# Minibinder design against a DUF2153 domain-containing protein

The target was a DUF2153 domain-containing protein from unclassified Candidatus Bathyarchaeota.

Target sequence: MGSSTYLFQKGGVPFLGERWIKSSERILERIKRIEEVEDKDRLDYVRDIRFLLSALHRSLVGWIQWVNNPDVMARFSREELDSIAKRISEFTRSFIEYDIEATKAGIEKNLEVRRRESGEEVFYI

Starting binder sequence: DEDLVEFFESFIEAFPEIATSDGKKAKKLFEIMNEMLEELTNFFEKNKKDFDADSLKELAKILAKYIDKFIKALQ

Structure prediction before any mutation:
């Protein structure tokens, strides 16, 4: 089965990436529903978005390792390859900073909820 | 999450094959990646500590836009 495709659509041309398209459509529908998220569910939404961004980041890193393929390098200029490497680096830095702040915000909210639920825990020192 | 795992695994499987066999699609995907990376970076710089509903909805709209662009480029 090496390079053969096992899916045909409407007259028989093999369709590479169909599996990715289907999974992407499910993710897209999930993202659209999350746009209606209420404040009480916001931490779960942040967690889901952070997981999606992490999966995207890993996929981009995998793609960068592929650019050492001579056929891929022949399709893109050195300038194009340098440009996207720089953009991935800038994205990585900015995402990590955002992710740290989101974690801090989630921790602060959890502590606030616990104080309200615990009632009057008063510490005298 | 099964959907996020499938997204990651199927991208890893599909993209290298497209990159070596369909240069036009590879170039289009490259352009979409550049646009997405720039817009996401700008979002994070603008919204470093903003996790209110409006900023999170803006992030969701950016992600939905680019996932849709990737789907259309592969079709």
């Amino acid at each position: 089965m090496g390079s053969s495709t096992y899916l045909f659509q409407k007259g028989g041309v093999p369709f590479l990436g169909e599996r990715w398209i289907k999974s992407s459509e499910r993710i897209l529908e999930r993202i659209k529903r999350i746009e209606e998220v209420e404040d009480k569910d916001r931490l779960d939404y942040v967690r889901d978005i952070r997981f999606l961004l992490s999966a995207l980041h890993r996929s981009l890193v995998g793609w960068i390792q592929w650019v050492n393929n001579p056929d891929v390098m022949a399709r893109f200029s050195r300038e194009e390859l340098d440009s996207i490497a720089k953009r991935i680096s800038e994205f990585t830095r900015s995402f990590i900073e955002y992710d740290i702040e989101a974690t801090k915000a989630g921790i602060e909210k959890n502590l606030e909820v616990r104080r309200r639920e615990s009632g009057e825990e008063v510490f005298y020192i | 999450d099964e959907d996020l795992v499938e997204f990651f695994e199927s991208f890893i499987e599909a993209f290298p094959e497209i990159a070596t066999s369909d240069g036009k699609k590879a170039k289009k995907l490259f352009e979409i990646m550049n646009e997405m990376l720039e817009e996401l970076t700008n979002f994070f710089e603008k919204n470093k500590k903003d996790f209110d509903a409006d900023s999170l909805k803006e992030l969701a709209k950016i992600l939905a836009k680019y996932i849709d662009k990737f789907i259309k480029a592969l079709q």

All structures and effects on binding were computed, not measured by experiment.

## 1. D1S

The predicted effect of D1S, relative to the template (the best design so far), was to reduce binding. The binder's N-terminal aspartate had formed a salt bridge with target R30, whereas serine only grazed it. Losing that charge pair probably outweighed relieving the repulsion from target D48.

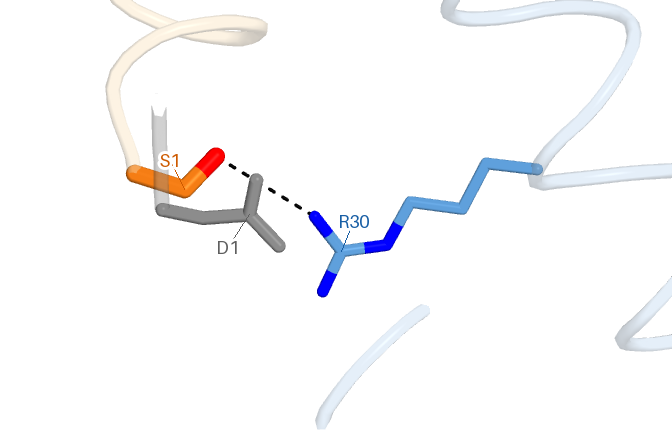
D1S beside target R30, with the old side chain gray, the new one orange and target residues blue. Dashes in these pictures mark polar contacts in a single prediction; only those that persist from model to model count as bonds in the text.

## 2. A64L

A64L was expected to weaken binding greatly. In helix 3, leucine packed against target L28 and I31, which alanine had hardly reached. The added contact did not explain the loss, though the space may have suited only a small residue.

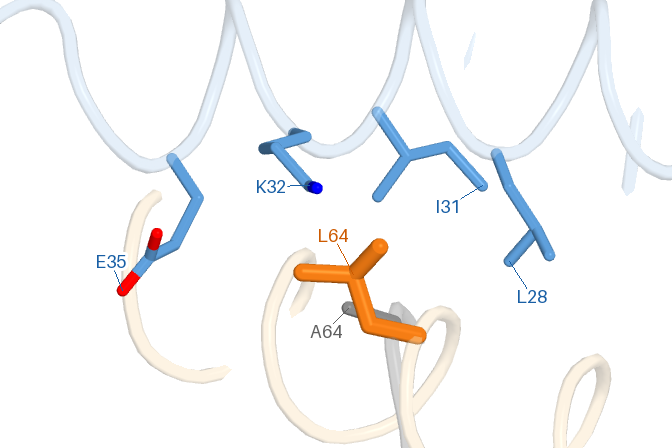
A64L with target L28, I31, K32 and E35.

## 3. S10Y/L37W

Judged against the template, S10Y/L37W conferred greatly diminished predicted binding. In helix 1, tyrosine traded serine's hydrogen bond to target S23 for one to R19. In helix 2, tryptophan kept leucine's contacts with target R87, I88 and F91 and added W63 and I84. Either enlargement could have crowded the interface.

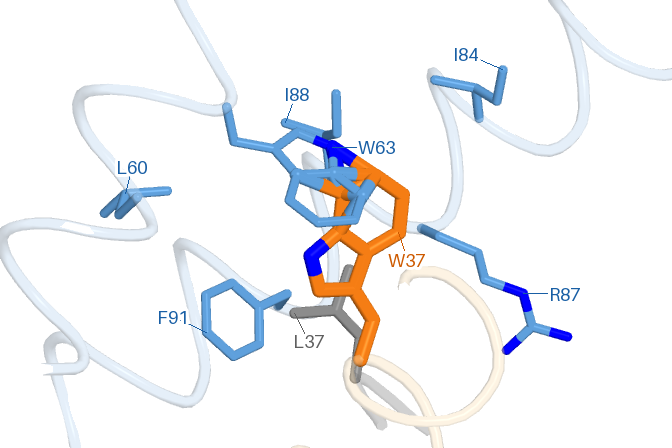
L37W with target W63, I84, R87, I88 and F91.

## 4. P16W

One would have expected the P16W variant to bind more weakly than the template. The helix 1 tryptophan kept proline's contact with target W66 and reached N69, but binder M33 lost its packing on target W63. Proline may have helped by shaping the local backbone.

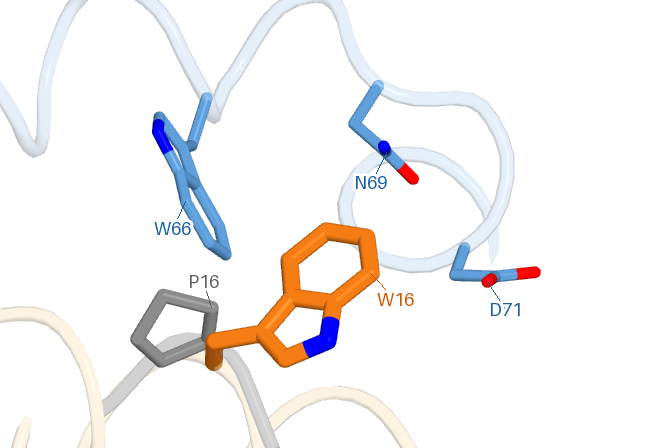
P16W with target W66, N69 and D71.

## 5. T20K/E38D

The T20K/E38D replacements were roughly neutral with respect to predicted affinity. Lysine in helix 1 preserved the backbone hydrogen bond to target R75 and added contact with D71. In helix 2, the shorter aspartate still formed a salt bridge with target R87. The starting design remained the template.

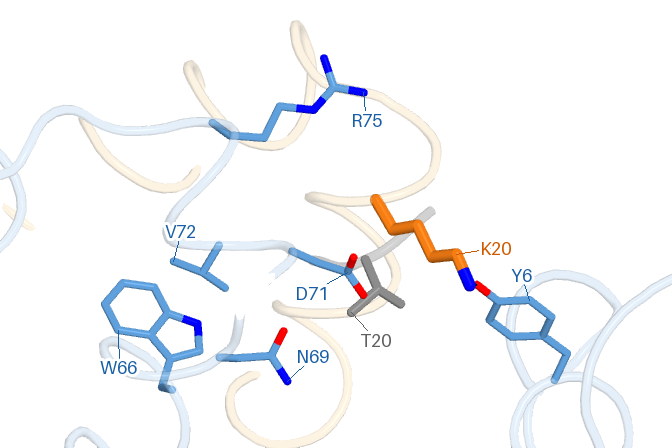
T20K with target W66, N69, D71, V72 and R75.

## 6. V5A

Modelling estimated that V5A boosted binding. The helix 1 valine had made no stable target contact, and alanine merely brushed target R58. Elsewhere, binder F15 gained a backbone hydrogen bond to target W66 and binder A60 packed against target L52, suggesting an indirect benefit, perhaps through alanine's preference for helices. This variant became the template.

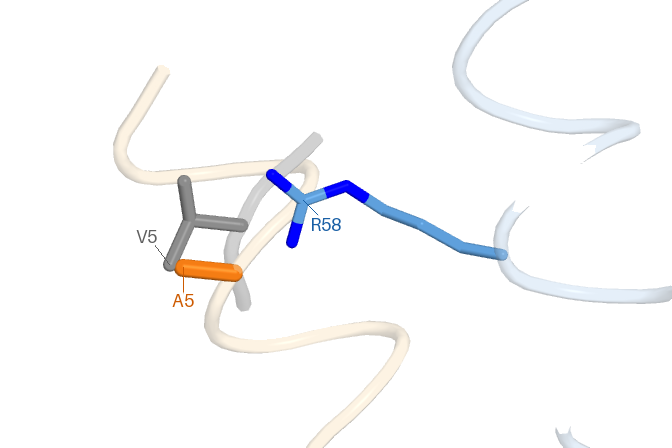
V5A beside target R58.

## 7. E9A

What E9A did to predicted binding was reduce it. The helix 1 glutamate had paired with target R19, while alanine offered only a glancing contact with target S59. The lost salt bridge was the likeliest cause.

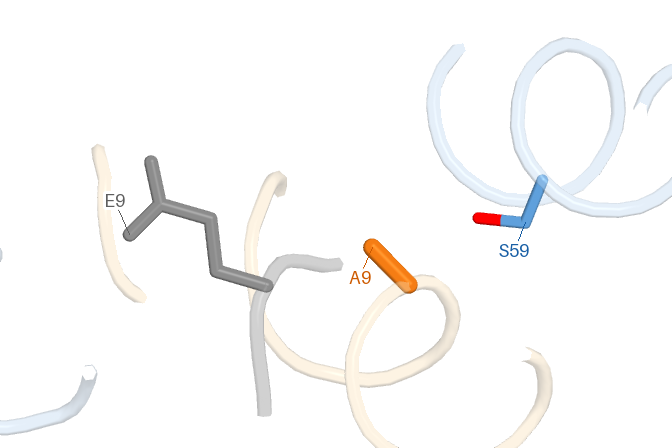
E9A near target S59, with the old binder laid onto the new pose.

## 8. A14K/I71Y

A14K/I71Y was expected to weaken binding severely. In helix 1, alanine had skimmed target G17, whereas lysine lay against target F15. In helix 3, isoleucine had packed on target W20, I21 and S24, but tyrosine retained only I21. The binder also shifted, suggesting that at least one larger side chain fitted poorly.

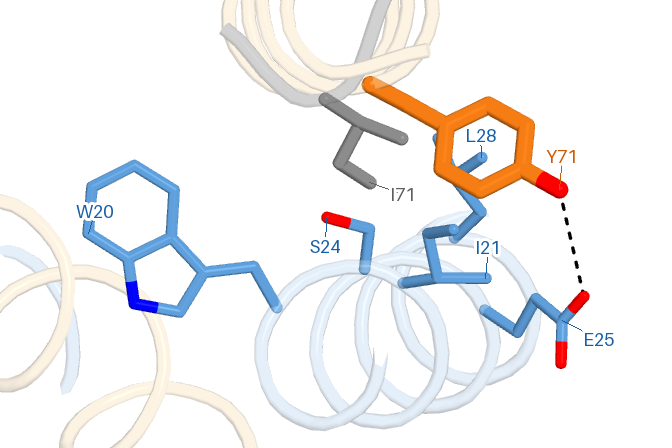
I71Y with target W20, I21, S24, E25 and L28.

## 9. S21K/F44Q

Judged against the template, S21K/F44Q conferred essentially no change in predicted binding. Position 21, ending helix 1, stayed at the fringe of target L16 and R75. In helix 2, glutamine kept phenylalanine's contacts with target F91, S94 and Y98 but lost L56 and F95, with no evident net cost in this pairing. Neither replacement was kept.

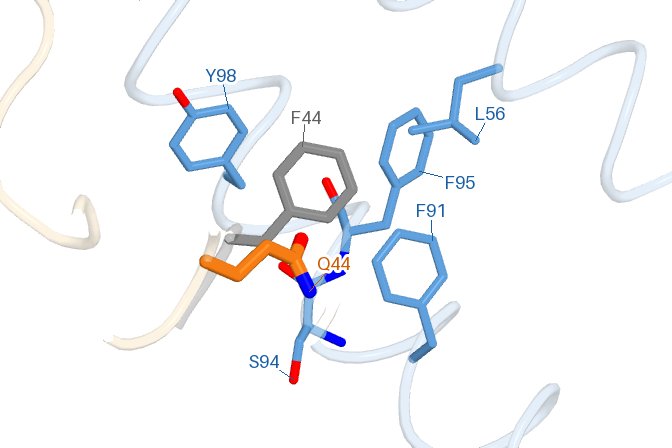
F44Q with target L56, F91, S94, F95 and Y98.

## 10. T20K

One would have expected T20K, alone on the V5A template, to bind more weakly. Threonine here already contacted target D71 and made the backbone bond to R75, so lysine added no partner. The binder shifted, and its D3 lost a salt bridge to target R30. The contrast with variant 5 might have reflected the different template or the absence of E38D.

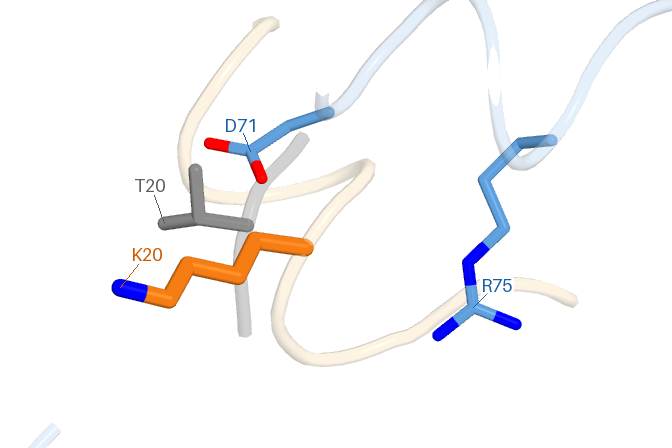
T20K with target D71 and R75.

## 11. F30M/L63M

The F30M/L63M replacements enhanced predicted affinity. In helix 2, M30 kept phenylalanine's packing on target F76 and I84 but gave up W66 and E80. In helix 3, M63 reached target I31 and L56 as well as leucine's partner, L52. Binder D54 also gained a salt bridge to target K40. Flexible methionines may have fitted these hydrophobic surfaces better, though neither was tried alone. Both joined V5A in the template.

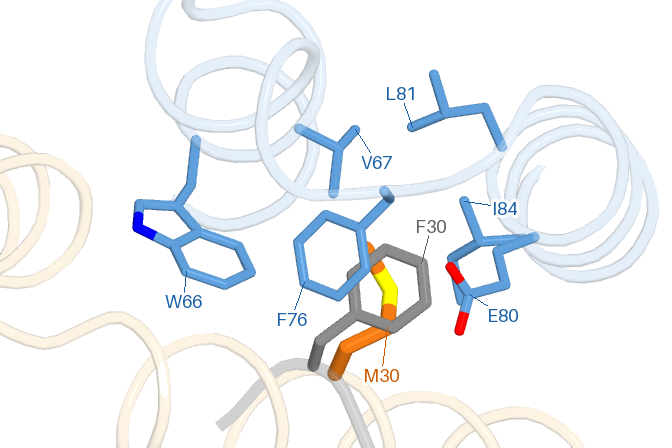
F30M with target W66, V67, F76, E80, L81 and I84.

## 12. L37N

Modelling estimated that L37N did not appreciably change binding. Asparagine kept contact with target F91 but lost R87 and I88, while binder M30 picked up target W66 and V67, possibly compensating. Leucine thus seemed dispensable, although it stayed in the template.

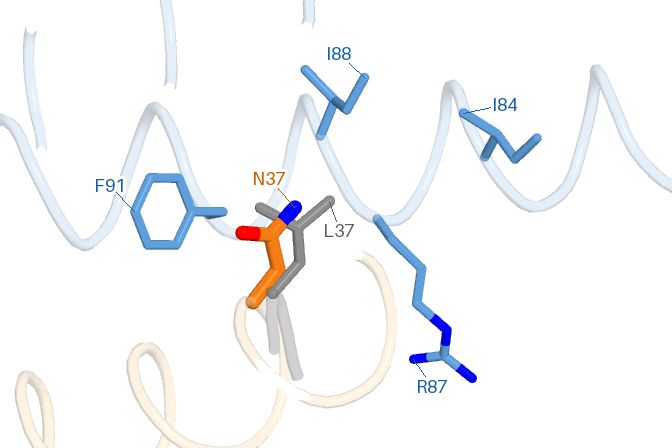
L37N with target I84, R87, I88 and F91.

## 13. F51Y

What F51Y did to predicted binding was essentially nothing. In the loop between binder helices 2 and 3, tyrosine preserved packing on target Y98, E101, A102 and A105, though the backbone hydrogen bond to K109 disappeared. Either aromatic ring appeared to serve, and phenylalanine was retained.

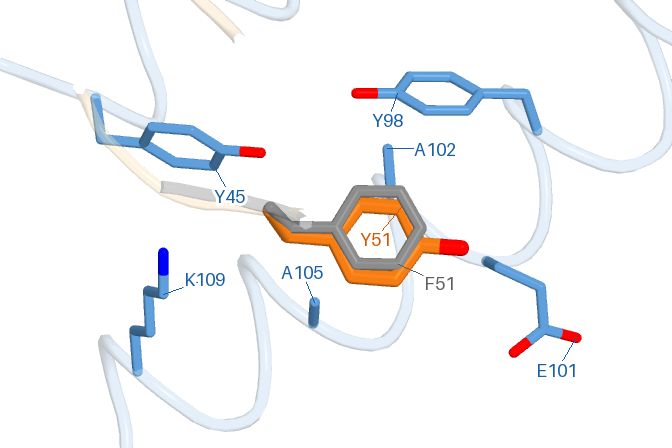
F51Y with target Y45, Y98, E101, A102, A105 and K109.

## 14. I12P/E45K

I12P/E45K was expected to weaken binding. Both sites were peripheral: isoleucine had brushed target G62 and Q65, proline only Q65, and position 45 in helix 2 grazed target S94 with either charge. Proline may have distorted helix 1, since neighboring binder F11 lost target W66, but the charge reversal could also have contributed.

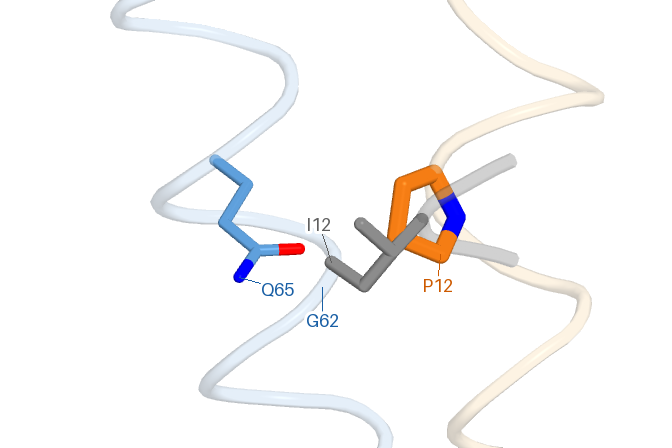
I12P with target G62 and Q65.

## 15. M33K/E38D

Judged against the template, M33K/E38D conferred little change in predicted binding. In helix 2, lysine kept methionine's contact with target W63 and exchanged V67 and I84 for W66, perhaps using its aliphatic stem against the rings. Aspartate again preserved the salt bridge to target R87. Neither was carried forward.

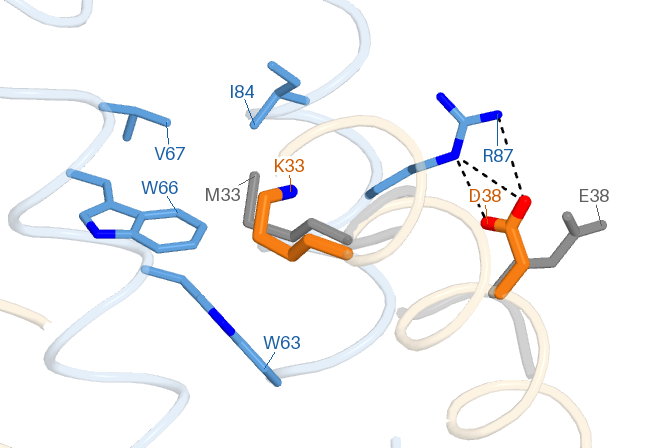
M33K/E38D with target W63, W66, V67, I84 and R87.

## 16. T41I/F44Q

One would have expected the T41I/F44Q variant to bind more weakly than the template. In helix 2, isoleucine packed on target F91, which threonine had only skimmed. Glutamine hydrogen-bonded to target S94 but again lost L56 and F95. Because F44Q had been tolerated in variant 9, it could not be blamed alone.

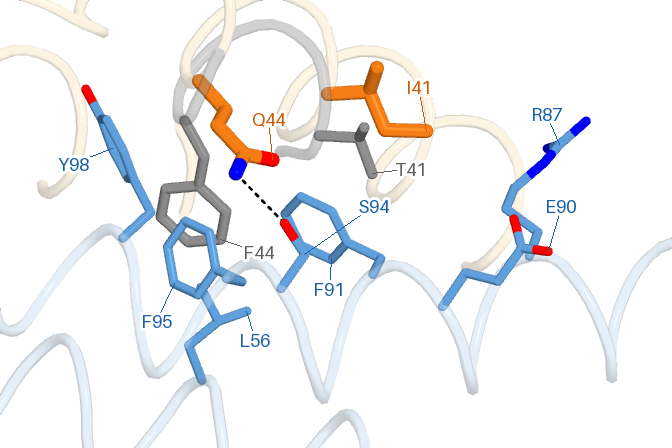
T41I/F44Q with target L56, E90, F91, S94, F95 and Y98.

## 17. M30L/F44Q

The M30L/F44Q replacements sharply reduced predicted affinity. Leucine kept target F76 and I84 and added W63, while glutamine lost only target L56 and hydrogen-bonded to S94. These modest changes did not explain so large a drop. Branched leucine may have fitted less well than methionine, but its effect was not isolated.

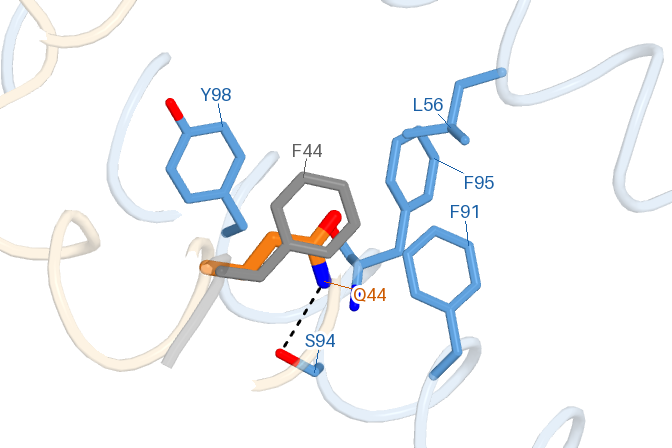
F44Q with target L56, F91, S94, F95 and Y98.

## The resulting design and what the target favored

The best design was variant 11, carrying V5A/F30M/L63M. It was predicted to bind far better than the starting design, with a confidently modelled interface.

Final binder sequence: DEDLAEFFESFIEAFPEIATSDGKKAKKLMEIMNEMLEELTNFFEKNKKDFDADSLKELAKIMAKYIDKFIKALQ

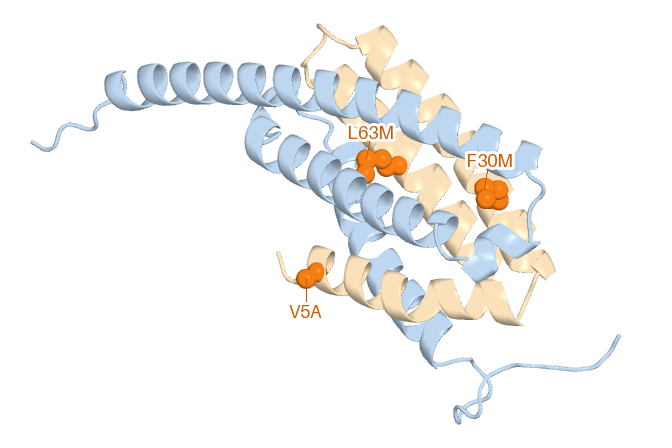
The final complex, with the target pale blue, the binder pale orange and side chains differing from the start as orange spheres.

The predictions favored a broad hydrophobic interface across all three binder helices. Aromatic binder residues F7, F11, F15 and F70 gathered around target W20, with F11 and F15 also covering W63 and W66, though none was varied. Methionines at binder positions 30 and 63, favored as a pair, met target F76/I84 and I31/L52/L56 respectively. Binder F44 and F51 packed around target Y98. Tyrosine served equally at 51, whereas phenylalanine remained the safer choice at 44.

The predictions also favored acidic residues facing the target's arginines, most clearly binder D1 against R30 and E9 against R19. Either acid appeared to suit binder position 38 opposite target R87. Positions 33 and 37 tolerated polar side chains in the variants tried.

Alanine was favored at binder positions 5 and 64, and added bulk generally fared poorly even when it made more contacts. The predictions argued against A64L, P16W and T20K alone, and against the pairs S10Y/L37W, A14K/I71Y, I12P/E45K, T41I/F44Q and M30L/F44Q, within which the responsible replacement remained unresolved.